# Shaping a minibinder against corrinoid adenosyltransferase

The target, corrinoid adenosyltransferase: MRIYTRSGDKGKTSLIYGTRVAKNDVRVEAYGTCDEANSLIGLAVSHLSKSDWPESDRFLAGMHRIQTILFHVGAELATPKEKEVTWKLTDDHINELETQIDEWDEQLPALKNFILPSGTPAAAGLHAARTVVRRAERLAVALQDELPNERVISYLNRLSDFLFVAARYANLKTGGEELPLKADV

The starting binder, 70 residues long: MSPRDRRAQKALEFFALALAGNNFDSDAAVPRAALQSGDPAEYRAALRYVEEKFGEFEQVQELIRYVNRQ

This is the structural model for those sequences.
């Protein structure tokens, strides 16, 4: 099987149900931005192993779950308004993010500075993914009248909070340094 | 606009960006609204908000001192 087909060479692509649209369509952008965020999470966690700290196996399994959910979020963004999705984002998916955030927050020192997206490659990569998730959220808001499931925006919003805290947690567990933003002007 | 009000404006510009960059989006809305108003009374209210909630942050302490310098 060839990975390329040339069907996209004229600036068109397909939505999930075969509707052909311009490659710069907002839905294509939203799906592609979720894919980009997912790739950055993968890049970040590729710097970690299951034995880096006592809970690192659980951390990586959690990231695998997040990447799977984010794939389905992208699929919802690419699904035409009139079609039902077979996998549906639920309140429990959002609650899982909140629970994990709260658990990590109990272990993290209170911030005493605004911080830069810094530290180890894993933490910096999670911050990069965070910023791309924030862009995906903006694109989802632009589509909100066409989304059958309002939870998509809430999930992306919460996922950016999750990735911020995850990056702090990764630095804490792997000895990364959170560099303060300097206010010197 | 007074020199103090100009310093307040600069501090609020910093806070709007720094809060957003650290995922405090609802808090970033406060300096943004003050800046949009252009009203020095709104600047002072927004600085109080930031100081009350984020006063333990070193950059907040530094910039509040900057605004209040003679």
């Amino acid at each position: 099987m060839r990975i390329y087909t040339r069907s996209g060479d004229k600036g068109k692509t397909s939505l999930i149900y075969g509707t052909r649209v311009a490659k710069n369509d907002v839905r294509v952008e939203a799906y592609g931005t979720c894919d980009e965020a997912n790739s950055l999470i993968g890049l970040a966690v590729s710097h970690l192993s299951k034995s880096d700290w006592p809970e690192s196996d659980r951390f990586l399994a959690g990231m695998h779950r997040i990447q799977t959910i984010l794939f389905h979020v992208g699929a919802e963004l690419a699904t035409p308004k009139e079609k039902e999705v077979t996998w549906k984002l639920t309140d429990d998916h959002i609650n899982e993010l909140e629970t994990q955030i709260d658990e990590w927050d109990e272990q993290l020192p209170a911030l005493k500075n605004f911080i830069l997206p810094s530290g180890t490659p894993a933490a910096a990569g999670l911050h990069a993914a965070r910023t791309v998730v924030r862009r995906a959220e903006r694109l989802a808001v632009a589509l909100q009248d066409e989304l059958p499931n309002e939870r998509v925006i809430s999930y992306l919003n919460r996922l950016s909070d999750f990735l911020f805290v995850a990056a702090r947690y990764a630095n804490l567990k792997t000895g990364g340094e959170e560099l303060p933003l300097k206010a010197d002007v | 606009m007074s020199p103090r009000d100009r310093r307040a404006q600069k501090a609020l510009e910093f806070f709007a960006l720094a809060l957003a960059g650290n995922n405090f989006d609802s808090d970033a809305a406060v300096p943004r609204a003050a800046l949009q108003s252009g009203d020095p009374a709104e600047y002072r209210a927004a600085l109080r908000y930031v100081e009350e909630k984020f006063g333990e942050f070193e950059q907040v302490q530094e910039l509040i001192r900057y605004v209040n310098r003679q």

On the target, a loop carrying Leu111 to Ile115 lies beside helices presenting Arg130, Arg134, Ser160, Asp161 and Phe164. The target's tail, Leu181 to Val185, completes the site. Below, residues numbered above 100 belong to the target, and all others to the binder.

All structures and outcomes here are computed predictions, untested by experiment. Each round mutates the reference, meaning the best design so far, and mutations carry forward only when they produce a new reference.

## Helix 1 and the target's Phe114

Round 1 combines L19S and N22V. Leu19 rests on Phe114, while Asn22 touches Phe114 and Phe164 and hydrogen-bonds to the backbone of Ile115. The variant ranks far worse, and the model cannot place it reliably. Serine offers less nonpolar surface and valine's side chain cannot hydrogen-bond, so either could be responsible.

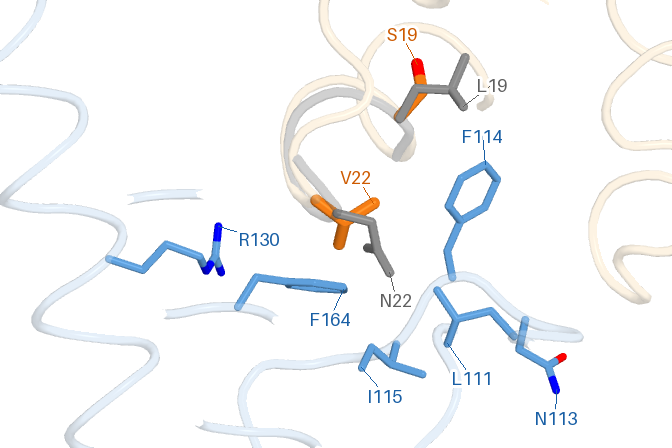
L19S and N22V near Phe114, Ile115 and Phe164, with old side chains gray, new ones orange and target residues blue. Throughout, dashed lines are the polar contacts of just the one model drawn; the text follows the consensus of the predictions, so the two can differ.

Round 2 pairs F15L, at another residue lying against Phe114, with N22Q, which lengthens the amide that reaches Ile115. This design is predicted to bind worse and has no dependable pose. Glutamine may overshoot the backbone partner, though losing the Phe15 ring could also matter.

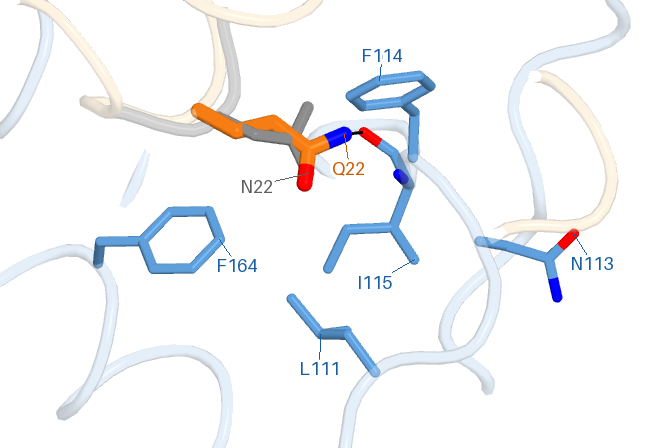
N22Q beside the target's Phe114, Ile115 and Phe164.

Round 3 makes F14V and E58A. Phe14 contacts Phe114, Leu181 and Ala183; Glu58 touches Asn113 and bonds backbone to backbone with Lys112. The ranking is essentially unchanged, and the reference stays. Val14 only grazes Leu181, while Ala58 keeps the backbone bond, which needs no particular side chain. New contacts from Leu63 and Tyr66 to Val185, and from Gln59 to Asn113, may offset the lost packing.

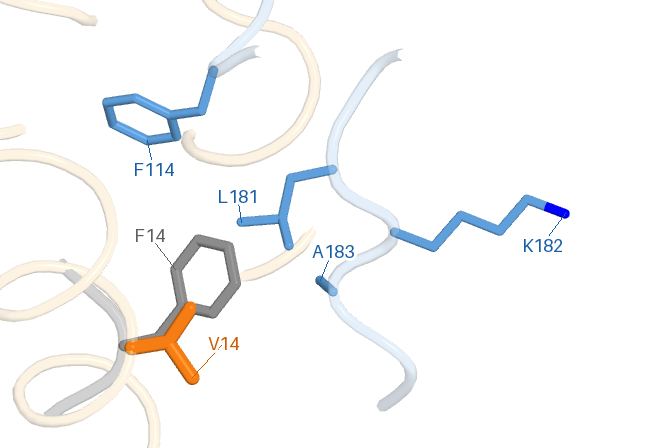
F14V with the target's Phe114, Leu181 and Ala183.

Round 4 adds hydroxyls through F15Y and A20S. Phe15 lies on Phe114, and Ala20 hydrogen-bonds to Arg134 through its backbone. The modelled interface improves, making this the reference. Tyr15 stays on Phe114, and Ser20 supplements the backbone bond with a side-chain bond to Arg134. A small acceptor beside arginine plausibly helps, although Leu63 and Tyr66 also gain Val185 and neither mutation is tested alone.

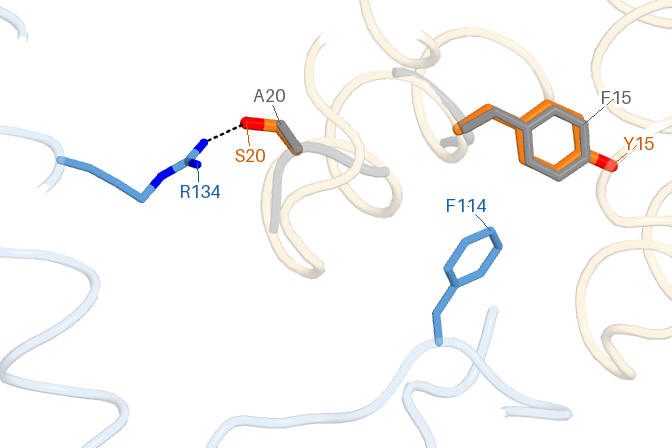
A20S and F15Y with the target's Arg134 and Phe114.

## The target's tail and its helical face

Round 5 tries F14Q and Y43F. Phe14 spans Phe114, Leu181 and Ala183, whereas Tyr43 has no lasting target contact. The pair underperforms in silico. Gln14 hydrogen-bonds to the backbone of Ala183, but the ring's packing is gone, and Leu63 and Tyr66 leave Val185. In this setting, the polar bond may not repay the lost nonpolar contact.

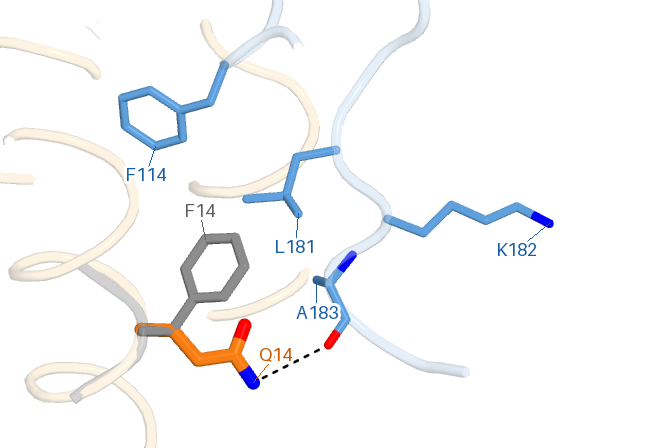
F14Q near the target's Phe114, Leu181 and Ala183.

Round 6 replaces amides with N22K and Q59M. Asn22 bonds to the Ile115 backbone; Gln59 touches Asn113 and Phe114 and bonds to the backbones of Phe114 and Leu181. By the model, the result is far less likely to bind. No reliable pose emerges, possibly because neither replacement reproduces an amide's hydrogen bonding.

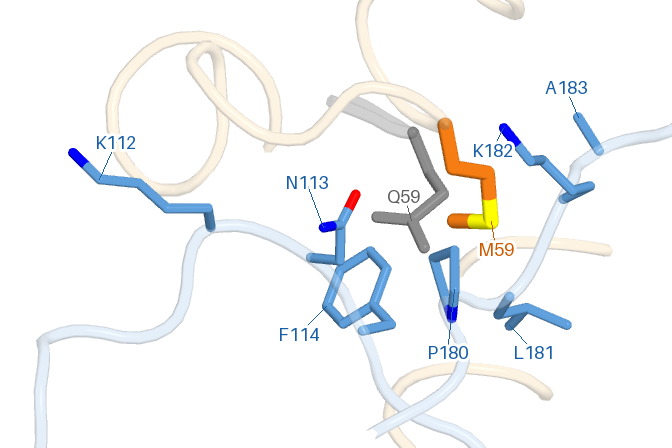
Q59M among the target's Asn113, Phe114 and Leu181.

Round 7 brings P3A, S20P, G21A and F24Y. Pro3 makes no steady contact, Ser20 bonds to Arg134, the Gly21 backbone bonds to Arg130, and Phe24 rests on Leu111. The modelled interface deteriorates sharply. Ala3 remains unengaged, and the other new residues merely brush their partners. Proline may distort the end of helix 1, and alanine may crowd a spot that glycine fits, but their effects cannot be separated.

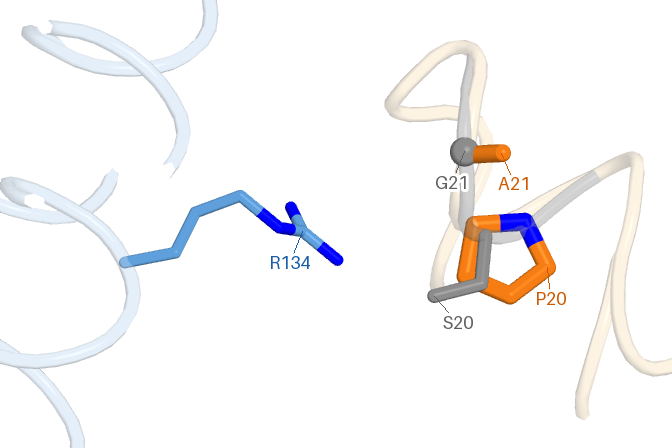
G21A and S20P near the target's Arg134.

Round 8 applies F14L to the ring spanning Phe114 and the tail, and S20A to the serine bonded to Arg134. It ranks worse. Leu14 retains only Ala183, which Leu63 loses, and Ala20 scarcely reaches Arg134. This fits a useful role for the serine hydroxyl, though reduced packing may contribute.

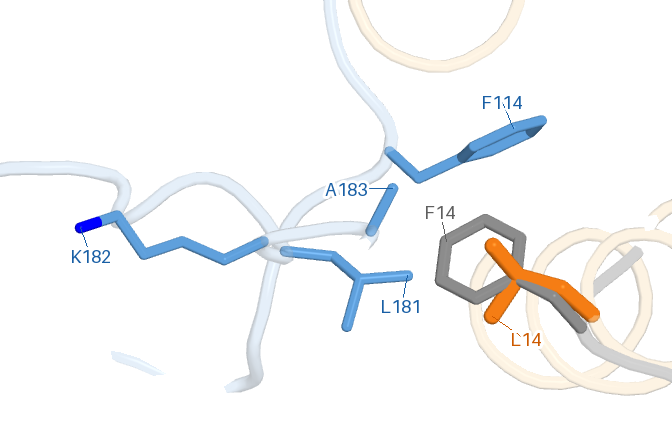
F14L with the target's Phe114, Leu181 and Ala183.

Round 9 introduces N23K and Y66L. Asn23 hydrogen-bonds to Arg130, Ser160 and Asp161, while Tyr66 leans on Val185. Predicted binding is far worse. Lys23 lies against Phe164 without those bonds, Leu66 just skims Asp184, and the backbone bonds from Ser20 and Gly21 disappear. A long, positive side chain probably suits this arginine-flanked polar site poorly, although the tail loses contact too.

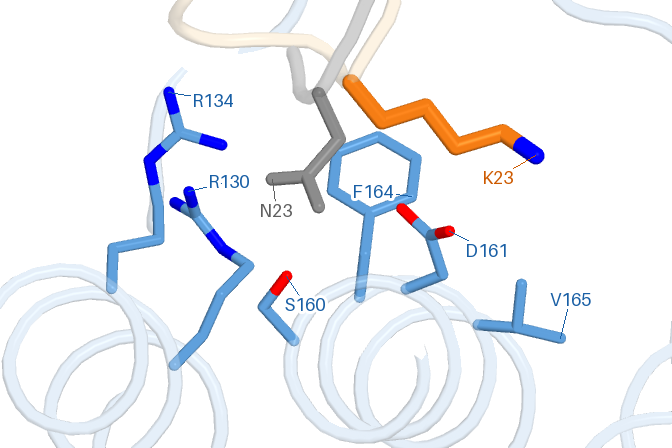
N23K amid the target's Arg130, Ser160, Asp161 and Phe164.

## Around the Leu111 to Ile115 loop

Round 10 combines F14Q, A16Y, F54Y and Q59Y. Phe14 and Gln59 both bridge Phe114 and the tail, while Ala16 and Phe54 have no stable target contact. This design outperforms the reference in silico and replaces it.

Tyr59 lies across Phe114, Leu181, Lys182 and Ala183, and its backbone bonds to Asn113. Tyr54 and Phe24 reach Phe114, Glu62 meets Ala183, and Arg69 bonds to the Val185 backbone. Gln14 only grazes the tail, Tyr16 stays unengaged, and Glu58 and Val60 loosen from the loop. The added aromatic packing may make Phe14 dispensable, but no single mutation can claim the gain.

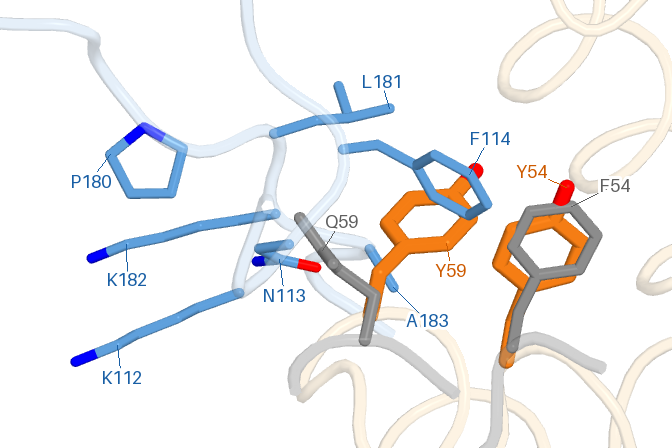
Q59Y and F54Y with the target's Asn113, Phe114 and Leu181 to Ala183.

Round 11 makes Q14Y, N22V, Y54I and E58T. Gln14 and Glu58 lightly touch the tail and loop respectively, Tyr54 contacts Phe114, and Asn22 bonds to Ile115. The variant is far less likely to bind, by the model, and its placement is uncertain. Losing Asn22 is the shared suspect with rounds 1, 2 and 6, though always alongside other mutations.

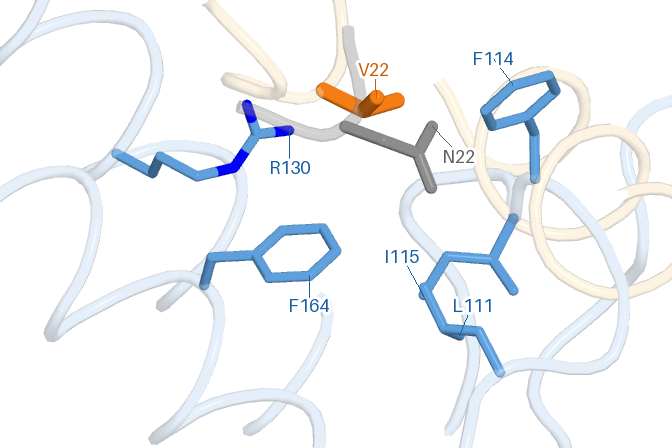
N22V, overlaid on the earlier design's pose, near the target's Phe114, Ile115 and Phe164.

Round 12 tests L19W, N23K, D25E and F57L. Leu19 touches Phe114, Asn23 bonds into the target's helices, Asp25 forms a salt bridge with Arg134, and Phe57 covers Leu111 through Phe114. The design ranks far worse, with no trustworthy pose. Lys23 may again break the polar network, and the size changes elsewhere could compound that.

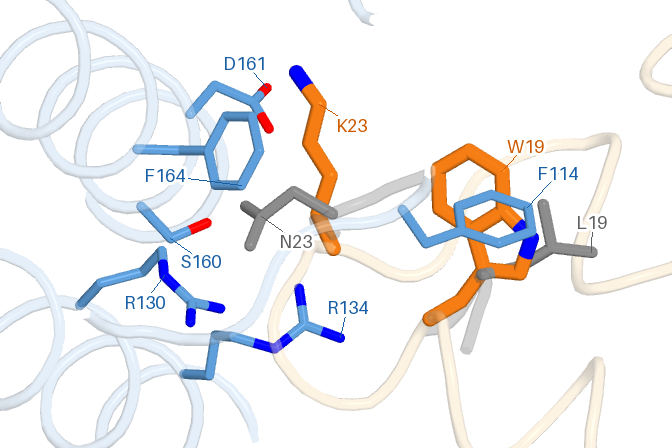
N23K and L19W, overlaid on the earlier pose, with the target's Phe114, Arg130 and Asp161.

## Beyond the contact surface

Round 13 changes helix 3 with E42R and Y43F, where neither original residue steadily touches the target. The ranking holds about level, so the reference stays. The replacements make no steady contact either, consistent with tolerant positions.

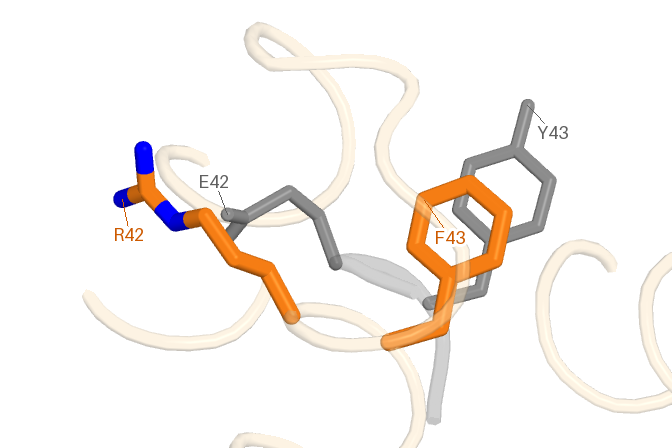
E42R and Y43F, with no target residue close enough to draw.

Round 14 alters charge with E13R and A45E, also at positions without steady target contact. The variant is predicted to bind better and becomes the reference. Neither new side chain engages the target, although neighboring Gln14 gains a hydrogen bond to the Ala183 backbone. The contacts do not clearly explain the improvement.

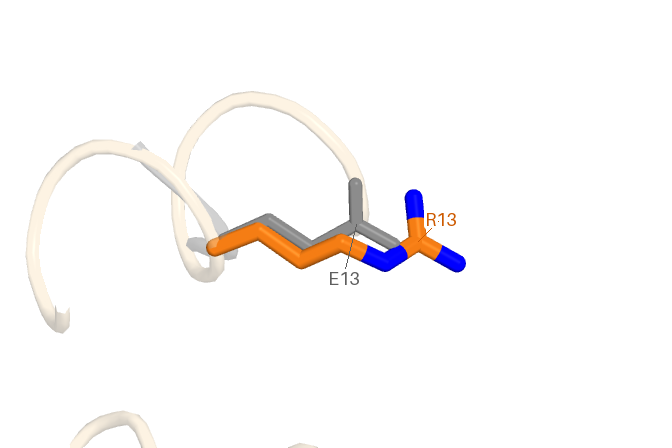
E13R, with no target residue close enough to draw.

## The end of helix 1 and the target's arginines

Round 15 pairs S20Y with Y54L. Ser20 bonds to Arg134 through backbone and side chain, and Tyr54 sits on Phe114. The modelled interface deteriorates. Tyr20 lies along Arg134 and bonds to Arg138 instead, while Leu54 keeps Phe114. Tyr15 regains Phe114 and Asn23 gains a bond to Arg134, but these may not replace serine's close fit or the Tyr54 ring.

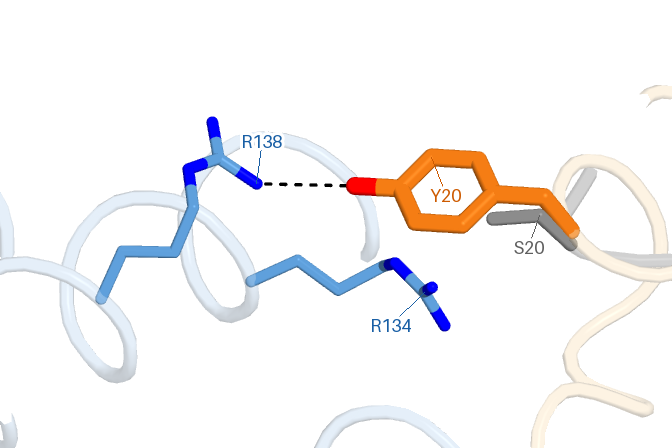
S20Y with the target's Arg134 and Arg138.

Round 16 makes Q14K, A18I, N23S and Y66M. Gln14 bonds to Ala183, Ala18 touches Phe114, Asn23 links Arg130, Ser160 and Asp161, and Tyr66 contacts Val185. The variant underperforms heavily in silico and cannot be positioned with confidence. Serine may be too short for the asparagine's network, and isoleucine may crowd Phe114.

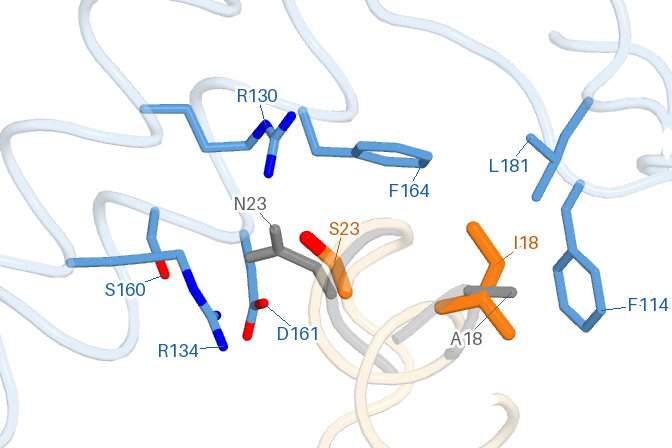
N23S and A18I, overlaid on the earlier pose, with the target's Phe114, Arg130, Ser160 and Asp161.

## The whole interface

The best design comes from round 14 and carries E13R, F14Q, F15Y, A16Y, A20S, A45E, F54Y and Q59Y. It ranks far better than the start, with a confidently predicted interface.

Its sequence: MSPRDRRAQKALRQYYLALSGNNFDSDAAVPRAALQSGDPAEYREALRYVEEKYGEFEYVQELIRYVNRQ

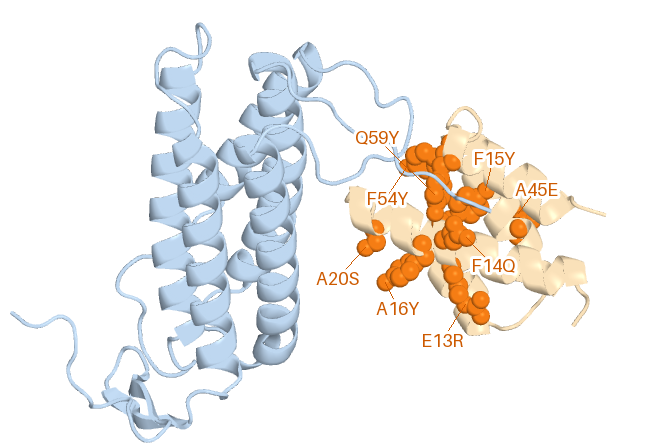
The final complex, with the target pale blue, the binder pale orange and side chains that differ from the start as orange spheres.

The predictions favor a nonpolar, largely aromatic cradle around the target's Phe114, built from the binder's Ala18, Leu19, Phe24, Tyr54, Phe57 and Tyr59. Tyr59 extends this surface to the target's tail, alongside Leu63 and Tyr66. In that setting, position 14 can be polar.

Near the target's helices, they favor compact hydrogen-bonding residues: Asn22 for the Ile115 backbone, Asn23 for Arg130, Ser160 and Asp161, the Gly21 backbone for Arg130, and Ser20 with negatively charged Asp25 for Arg134. They argue against proline or a bulky ring at position 20, and above all against replacing Asn22 or Asn23. Although those mutations always come with others, every variant lacking either asparagine is predicted to bind worse.